# A minibinder against lipoprotein LpqE

The target was LpqE, a lipoprotein from Cutibacterium, and the sequence used may represent just one domain.

Target sequence: MIDRRRMTAVFAAIGVFALAACGSDPKVLTSYTPAAGVSGSSDTVKVQNLVLINGDGLARVSAAVVSRSDDTVVGITGQPLKPDNSLSGQSFAVKTVDVKLPAQTSVDLTQSNLQAPVEGLSDGLLAKVTITFAHSAPIILNAPVVPSTHPDFEKHAPSASAQS

Starting binder, 79 residues: SEEEIRRIRKELEEEFKRLSKETGKPIKVKMRFYELRNGQLLILARLEAKSIKDPEEMASKAKNEIARSFLEQAIDFLQ

In silico complex, binder last:
């Protein structure tokens, strides 16, 4: 057995982390339960670090995924959420999703350039995202929406043209 | 705020450097930060390591609560 890629780096993803939950001084922010939408799992698939990178009417999906068995990501859809986490705006979908998930291998969806046209997606809020698989139950997460102009995310900004 | 993010980033980077020394195995971390509209700080961390013999023990050695949470979530992710 290949021992889970012993020579391969172990990847980890961390969800929204409330500073008020981590500390009581002097940077205490409004208390908030960490959103389940950054990381989630089914019996066979785990998703971590899910965010939508939003710019110019497009959103790009960034996440790490591992499946216990061979599988395929076959769909990604979403819908914006209001500040109270009720549904808002128009639903959106990545047009073509066919990302192979070899068993027990961390796959970086950020490298798959998965984008959707969006309307009404607001930076700093959440979107309800559904990820569907060929052989596993779907995973539904409330993903943070981050601006493509932010220095930590601009490297992965969505692009209207895949060539350039 | 930007100054708080820079401080937290530095603290986490130093913590993972310390943990790498203690285990004798390099742990690389890349982090992305964004402040959500409700005031929470989104921290997205990517950890890279060759092998961690006792990942629960490593998490227990973390002095920083955020770093410990990252390690615990990494363990859960690969199971």
């Amino acid at each position: 057995m290949i021992d889970r890629r012993r020579m391969t780096a172990v990847f980890a993803a961390i969800g929204v982390f409330a500073l008020a939950a981590c500390g009581s001084d002097p940077k205490v922010l409004t208390s908030y339960t960490p959103a389940a939408g950054v990381s989630g799992s089914s019996d066979t698939v785990k998703v971590q670090n899910l965010v939508l990178i939003n710019g110019d009417g497009l959103a790009r999906v960034s996440a790490a995924v591992v499946s216990r068995s061979d599988d395929t990501v076959v769909g990604i859809t979403g819908q914006p959420l209001k500040p109270d986490n009720s549904l808002s705006g128009q639903s959106f979908a990545v047009k073509t999703v066919d990302v192979k998930l070899p068993a027990q291998t961390s796959v970086d969806l950020t490298q798959s350039n998965l984008q959707a046209p969006v309307e009404g997606l607001s930076d700093g809020l959440l979107a309800k995202v559904t990820i569907t698989f060929a052989h596993s139950a779907p995973i539904i997460l409330n993903a943070p929406v981050v601006p493509s102009t932010h220095p930590d995310f601009e490297k992965h900004a969505p692009s209207a043209s895949a060539q350039s | 705020s930007e100054e708080e993010i820079r401080r937290i980033r530095k603290e986490l980077e130093e913590e993972f450097k310390r943990l790498s020394k203690e285990t004798g195995k390099p742990i690389k971390v890349k982090m992305r930060f964004y402040e959500l509209r409700n005031g929470q700080l989104l921290i997205l961390a990517r950890l890279e390591a060759k092998s961690i013999k006792d990942p629960e023990e490593m998490a227990s050695k973390a002095k920083n609560e955020i770093a410990r949470s990252f390690l615990e979530q990494a363990i859960d992710f690969l199971q």

The site combined target strands, including K46, Q48, V51, A64 to V66 and P144 to P147, with loop residues such as D123, D152 and F153. The binder met it mainly through two strands and its third helix.

All structures and binding effects here came from computation, not experiment. Each trial mutated the incumbent, the best design so far, and was compared with it. Residues below are the binder's unless assigned to the target.

## The strands and helix 3

In trial 1, L36I+I43F ranked far worse. L36 on strand 1 had rested against target G124, while I43 on strand 2 grazed target I14 and G15. The variant could not be placed reliably. Either a β-branched side chain or a bulkier ring may have disturbed the strands.

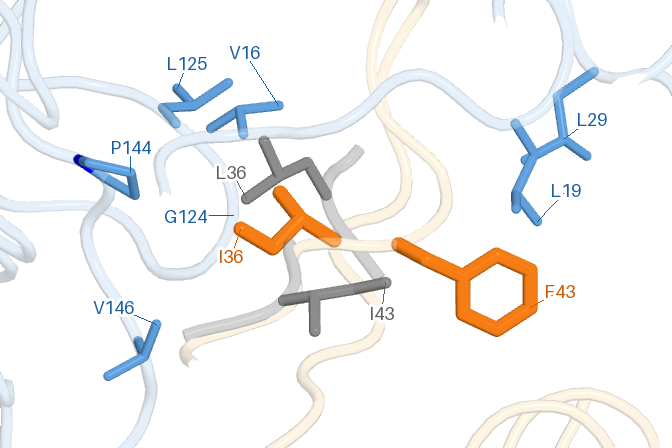
L36I+I43F laid onto the earlier pose near target V16, L19 and G124, with old side chains gray, new ones orange and target residues blue. In every panel, a dashed line is a polar contact in that particular model; the discussion ignores those that don't recur across predictions.

Computed binding went down with Q73V in trial 2. This helix 3 glutamine had contacted target I14 and made a backbone hydrogen bond with target Q48. No dependable pose emerged with valine, which is shorter, nonpolar and less suited to a helix.

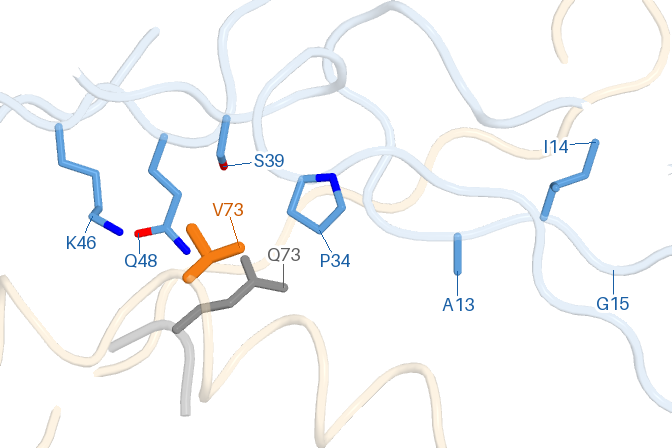
Q73V with target I14, K46 and Q48.

Trial 3, A45T, was predicted to be harmless but was not kept. The strand 2 alanine had brushed target A12 to I14 and N49. In a shifted pose, threonine retained only the faint contact with target N49, so its hydroxyl apparently added nothing.

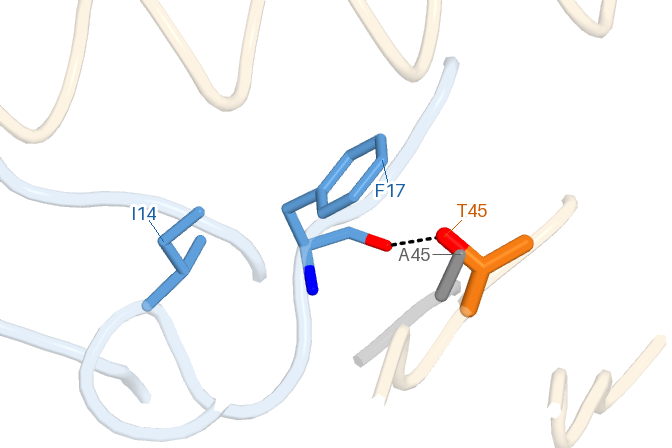
A45T beside target I14 and F17.

G39F, in trial 4, was far inferior by the score. G39 had no lasting target contact, yet the variant lacked a reliable pose. Glycine here, early in strand 2, may allow a backbone shape that phenylalanine cannot easily adopt.

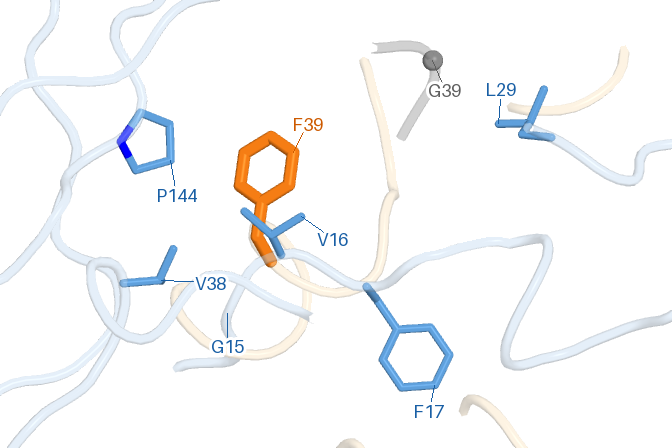
G39F laid onto the earlier pose near target V16, F17 and V38.

In trial 5, R7E+R46N was predicted to improve binding and became the incumbent. Position 7 on helix 1 had no persistent contact before or after. On strand 2, R46 gave up a salt bridge with target D108, and asparagine only skimmed target F11 and N49. The pose shifted, and S69 left target F17. A smaller, neutral residue may have let the strand settle better, but neither mutation was tested alone.

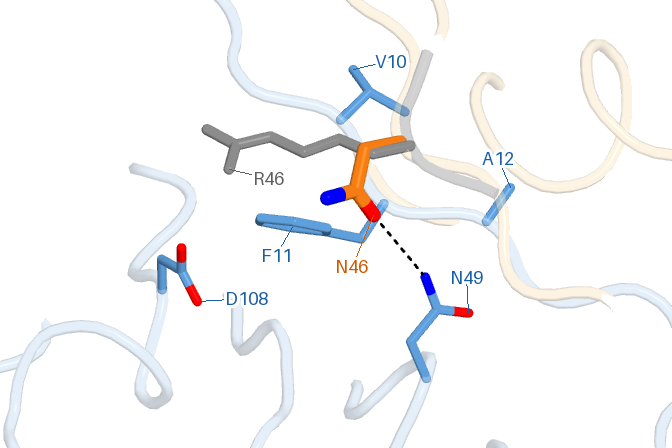
R46N with target F11, N49 and D108.

Trial 6, R32F+S69E, ranked worse than this new incumbent. On strand 1, phenylalanine still lay against target D152 and F153, but lacked arginine's positive charge beside the aspartate. On helix 3, glutamate lost the serine's contact with target Y32. Either change could have been responsible.

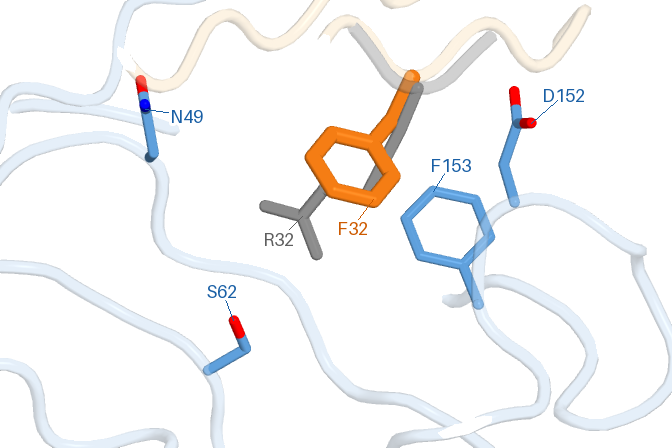
R32F next to target D152 and F153.

With F77E in trial 7, computed binding fell sharply. The helix 3 ring had covered target K46, Q48, A64, V65 and V66, and the variant had no trustworthy pose. This largely nonpolar patch probably could not compensate for burying a charged carboxylate.

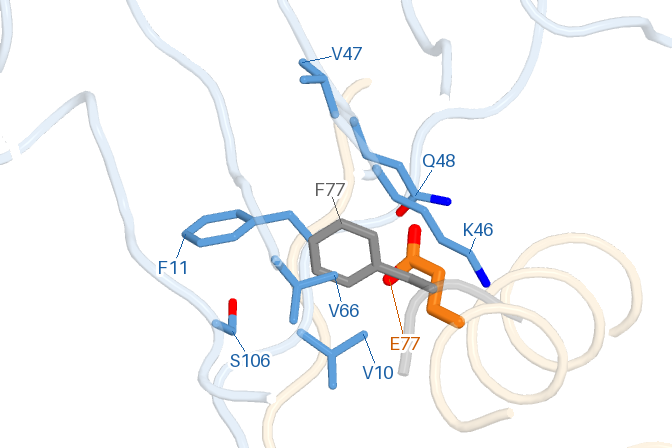
F77E laid onto the earlier pose near target K46, Q48 and V66.

## Strand 2 and its surroundings

Trial 8, L42F+Q79E, was predicted to impair binding. Phenylalanine kept the leucine's contact with target P144 and also reached target V38, while the terminal residue lost a light touch on target K46. As the pose shifted, Y34 gained a hydrogen bond to the backbone of target G124. However, Y34 parted from target F153, L44 from target V51, and A45 lost its backbone hydrogen bond with target N49. The larger ring may have displaced its neighbours.

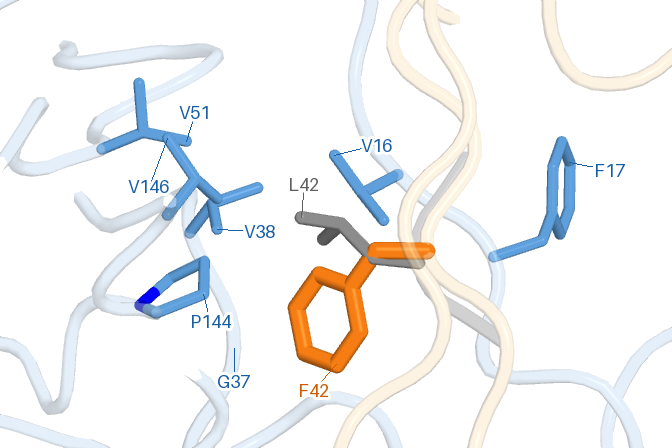
L42F with target V38, V51 and P144.

R37K+L44I was inferior by the score in trial 9. In the loop between the strands, lysine preserved arginine's hydrogen bonds to the backbone of target D123 and G124. Isoleucine still met target V51 and F153 but no longer target N49, which also lost its bond to A45. The contacts cast more suspicion on L44I, without isolating it.

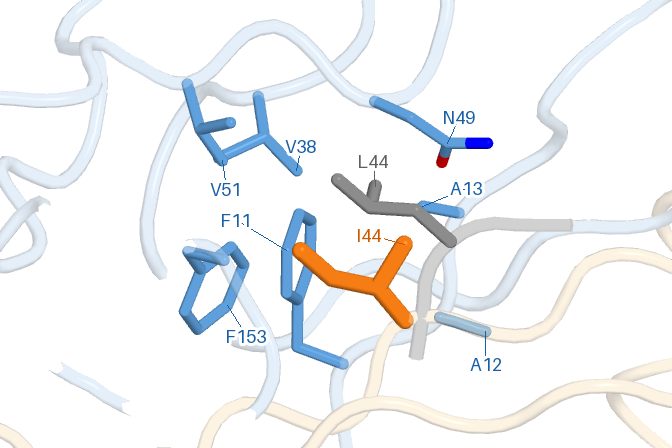
L44I among target N49, V51 and F153.

In trial 10, I43V left computed binding about level and was not adopted. Faint contacts with target A13 and I14 gave way to a hydrogen bond between the valine's backbone and that of target G15. Meanwhile Y34 lost target F153, perhaps cancelling the gain.

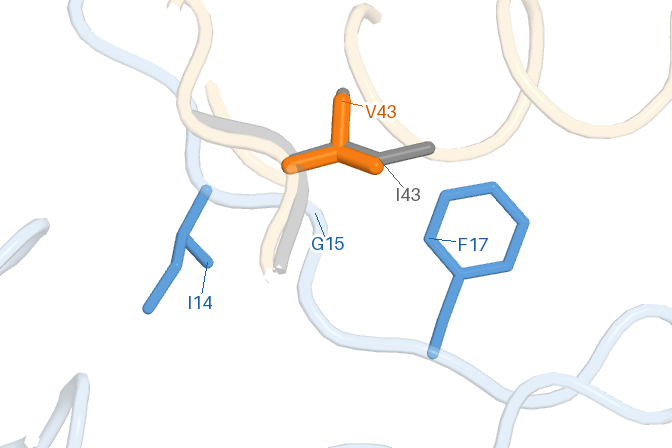
I43V beside target I14, G15 and F17.

Trial 11, L36T+S69V, ranked far worse. Threonine hardly reached target G124, where leucine had been seated, and valine lost the serine's contact with target Y32. Position 36 may need leucine's nonpolar reach, although valine could also have strained helix 3.

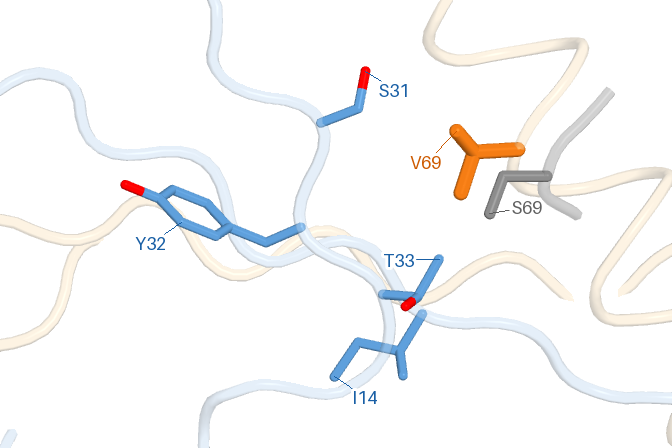
S69V near target S31, Y32 and T33.

In trial 12, L36I+K53V was predicted to be very harmful. K53 on helix 2 had no regular target partner, L36 had leaned on target G124, and the variant's placement was uncertain. Every pair that put a β-branched residue at 36 had fallen far behind, which implicated that position without proving it.

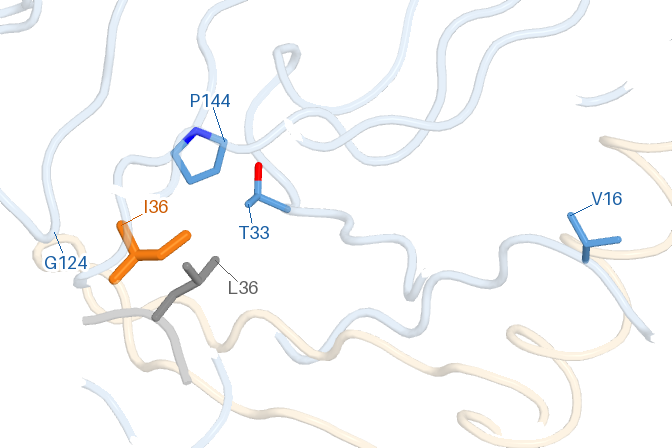
L36I with target G124 and P144.

Computed binding dropped with A45Y+Q73L in trial 13. The binder took a different pose, in which tyrosine only grazed target F11 and the backbone hydrogen bond from position 45 to target N49 was gone. L73 kept the backbone hydrogen bond with target Q48 and met target P34. Tyrosine may have been too large for the original arrangement, though the loss of glutamine could also have mattered.

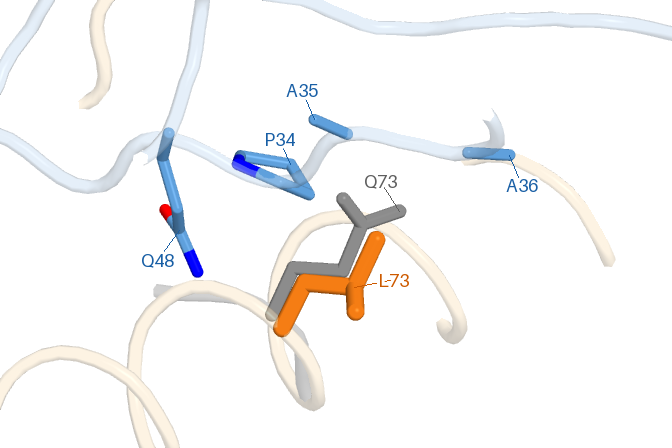
Q73L near target P34 and Q48, with the old binder laid onto the new pose.

## The helices and strand 1

P55L ranked better in trial 14 and was carried forward with R7E+R46N. Neither proline nor leucine at this helix 2 position held a target contact, so direct contacts did not explain the gain. The pose shifted, possibly because leucine altered how the helix sat within the binder.

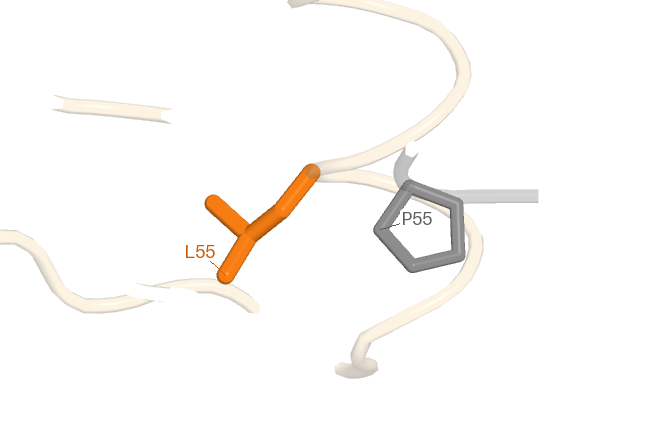
P55L, with the old binder laid onto the new pose and no target residue close enough to draw.

Trial 15, E65P, ranked about the same, and the incumbent stayed. Neither residue engaged the target consistently, although Q73 slipped off target I14. Proline often disrupts helices, but no net cost appeared at this point in helix 3.

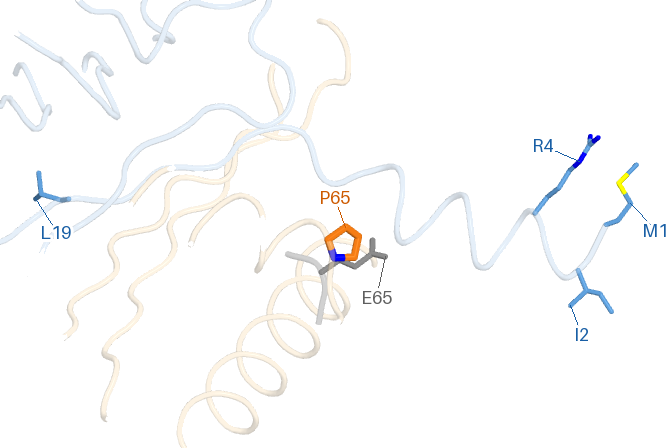
E65P with target M1, I2, R4 and L19.

In trial 16, I8M was predicted to be harmless and was not retained. Both side chains are hydrophobic, and neither made a lasting target contact from helix 1, consistent with a tolerant position.

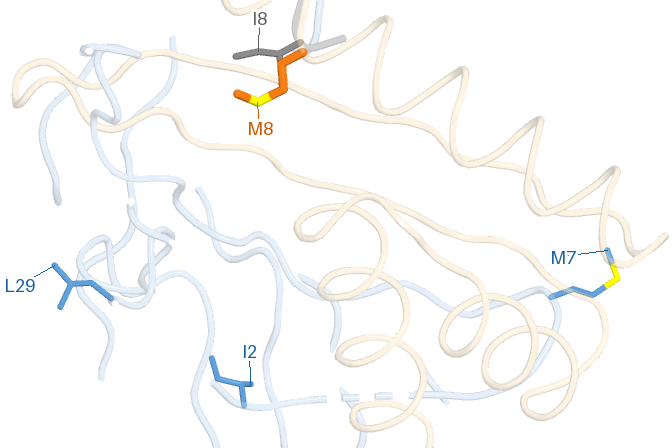
I8M with target I2, M7 and L29.

R32E was predicted to impair binding in trial 17. Glutamate remained against target D152 and F153 but lost the hydrogen bond that arginine made to target S62 in this incumbent. It also put a negative charge beside the aspartate. As with phenylalanine earlier, occupying the space seemed insufficient without arginine's chemistry.

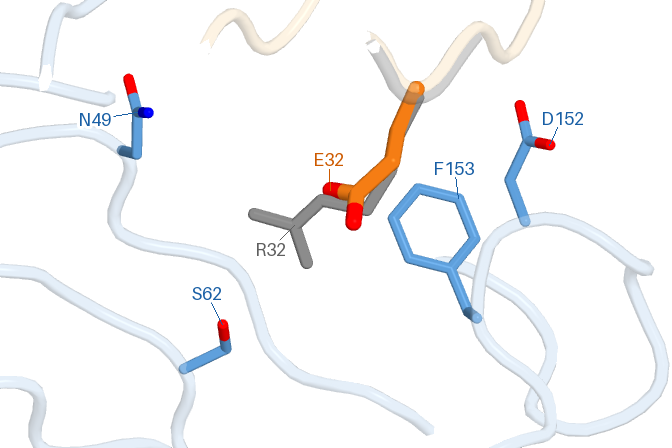
R32E among target S62, D152 and F153.

## The whole interface

The best design carried R7E+R46N+P55L. It ranked far better than the start, and its interface was predicted with confidence.

Final sequence: SEEEIREIRKELEEEFKRLSKETGKPIKVKMRFYELRNGQLLILANLEAKSIKDLEEMASKAKNEIARSFLEQAIDFLQ

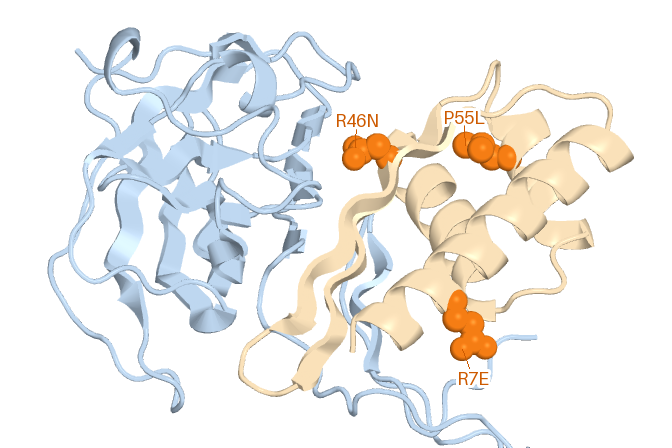
The final complex, with the target pale blue, the binder pale orange and the side chains changed from the start as orange spheres.

The predictions favored a binder anchored by nonpolar side chains: aromatic F77 on target A64 to V66, L36 against target G124, L42 on target P144, and L44 by target V51 and F153. Evidence for the leucines came only from paired mutations. Y34, never varied, covered target V146, P147, H150 and F153.

Around these, they favored arginine at 32 beside target S62 and D152, and glutamine at 73 by target I14. R9 formed a salt bridge with target D152, while R37 and a small residue at 45 supplied hydrogen bonds to the target's backbone. Asparagine at 46 together with glutamate at 7, and leucine at 55, were preferred despite little direct contact.

The predictions argued against acidic residues at 32 or 77, valine at 73 and a bulky replacement for G39. Less certainly, they disfavored β-branching at 36 or 44 and large rings at 42 or 45.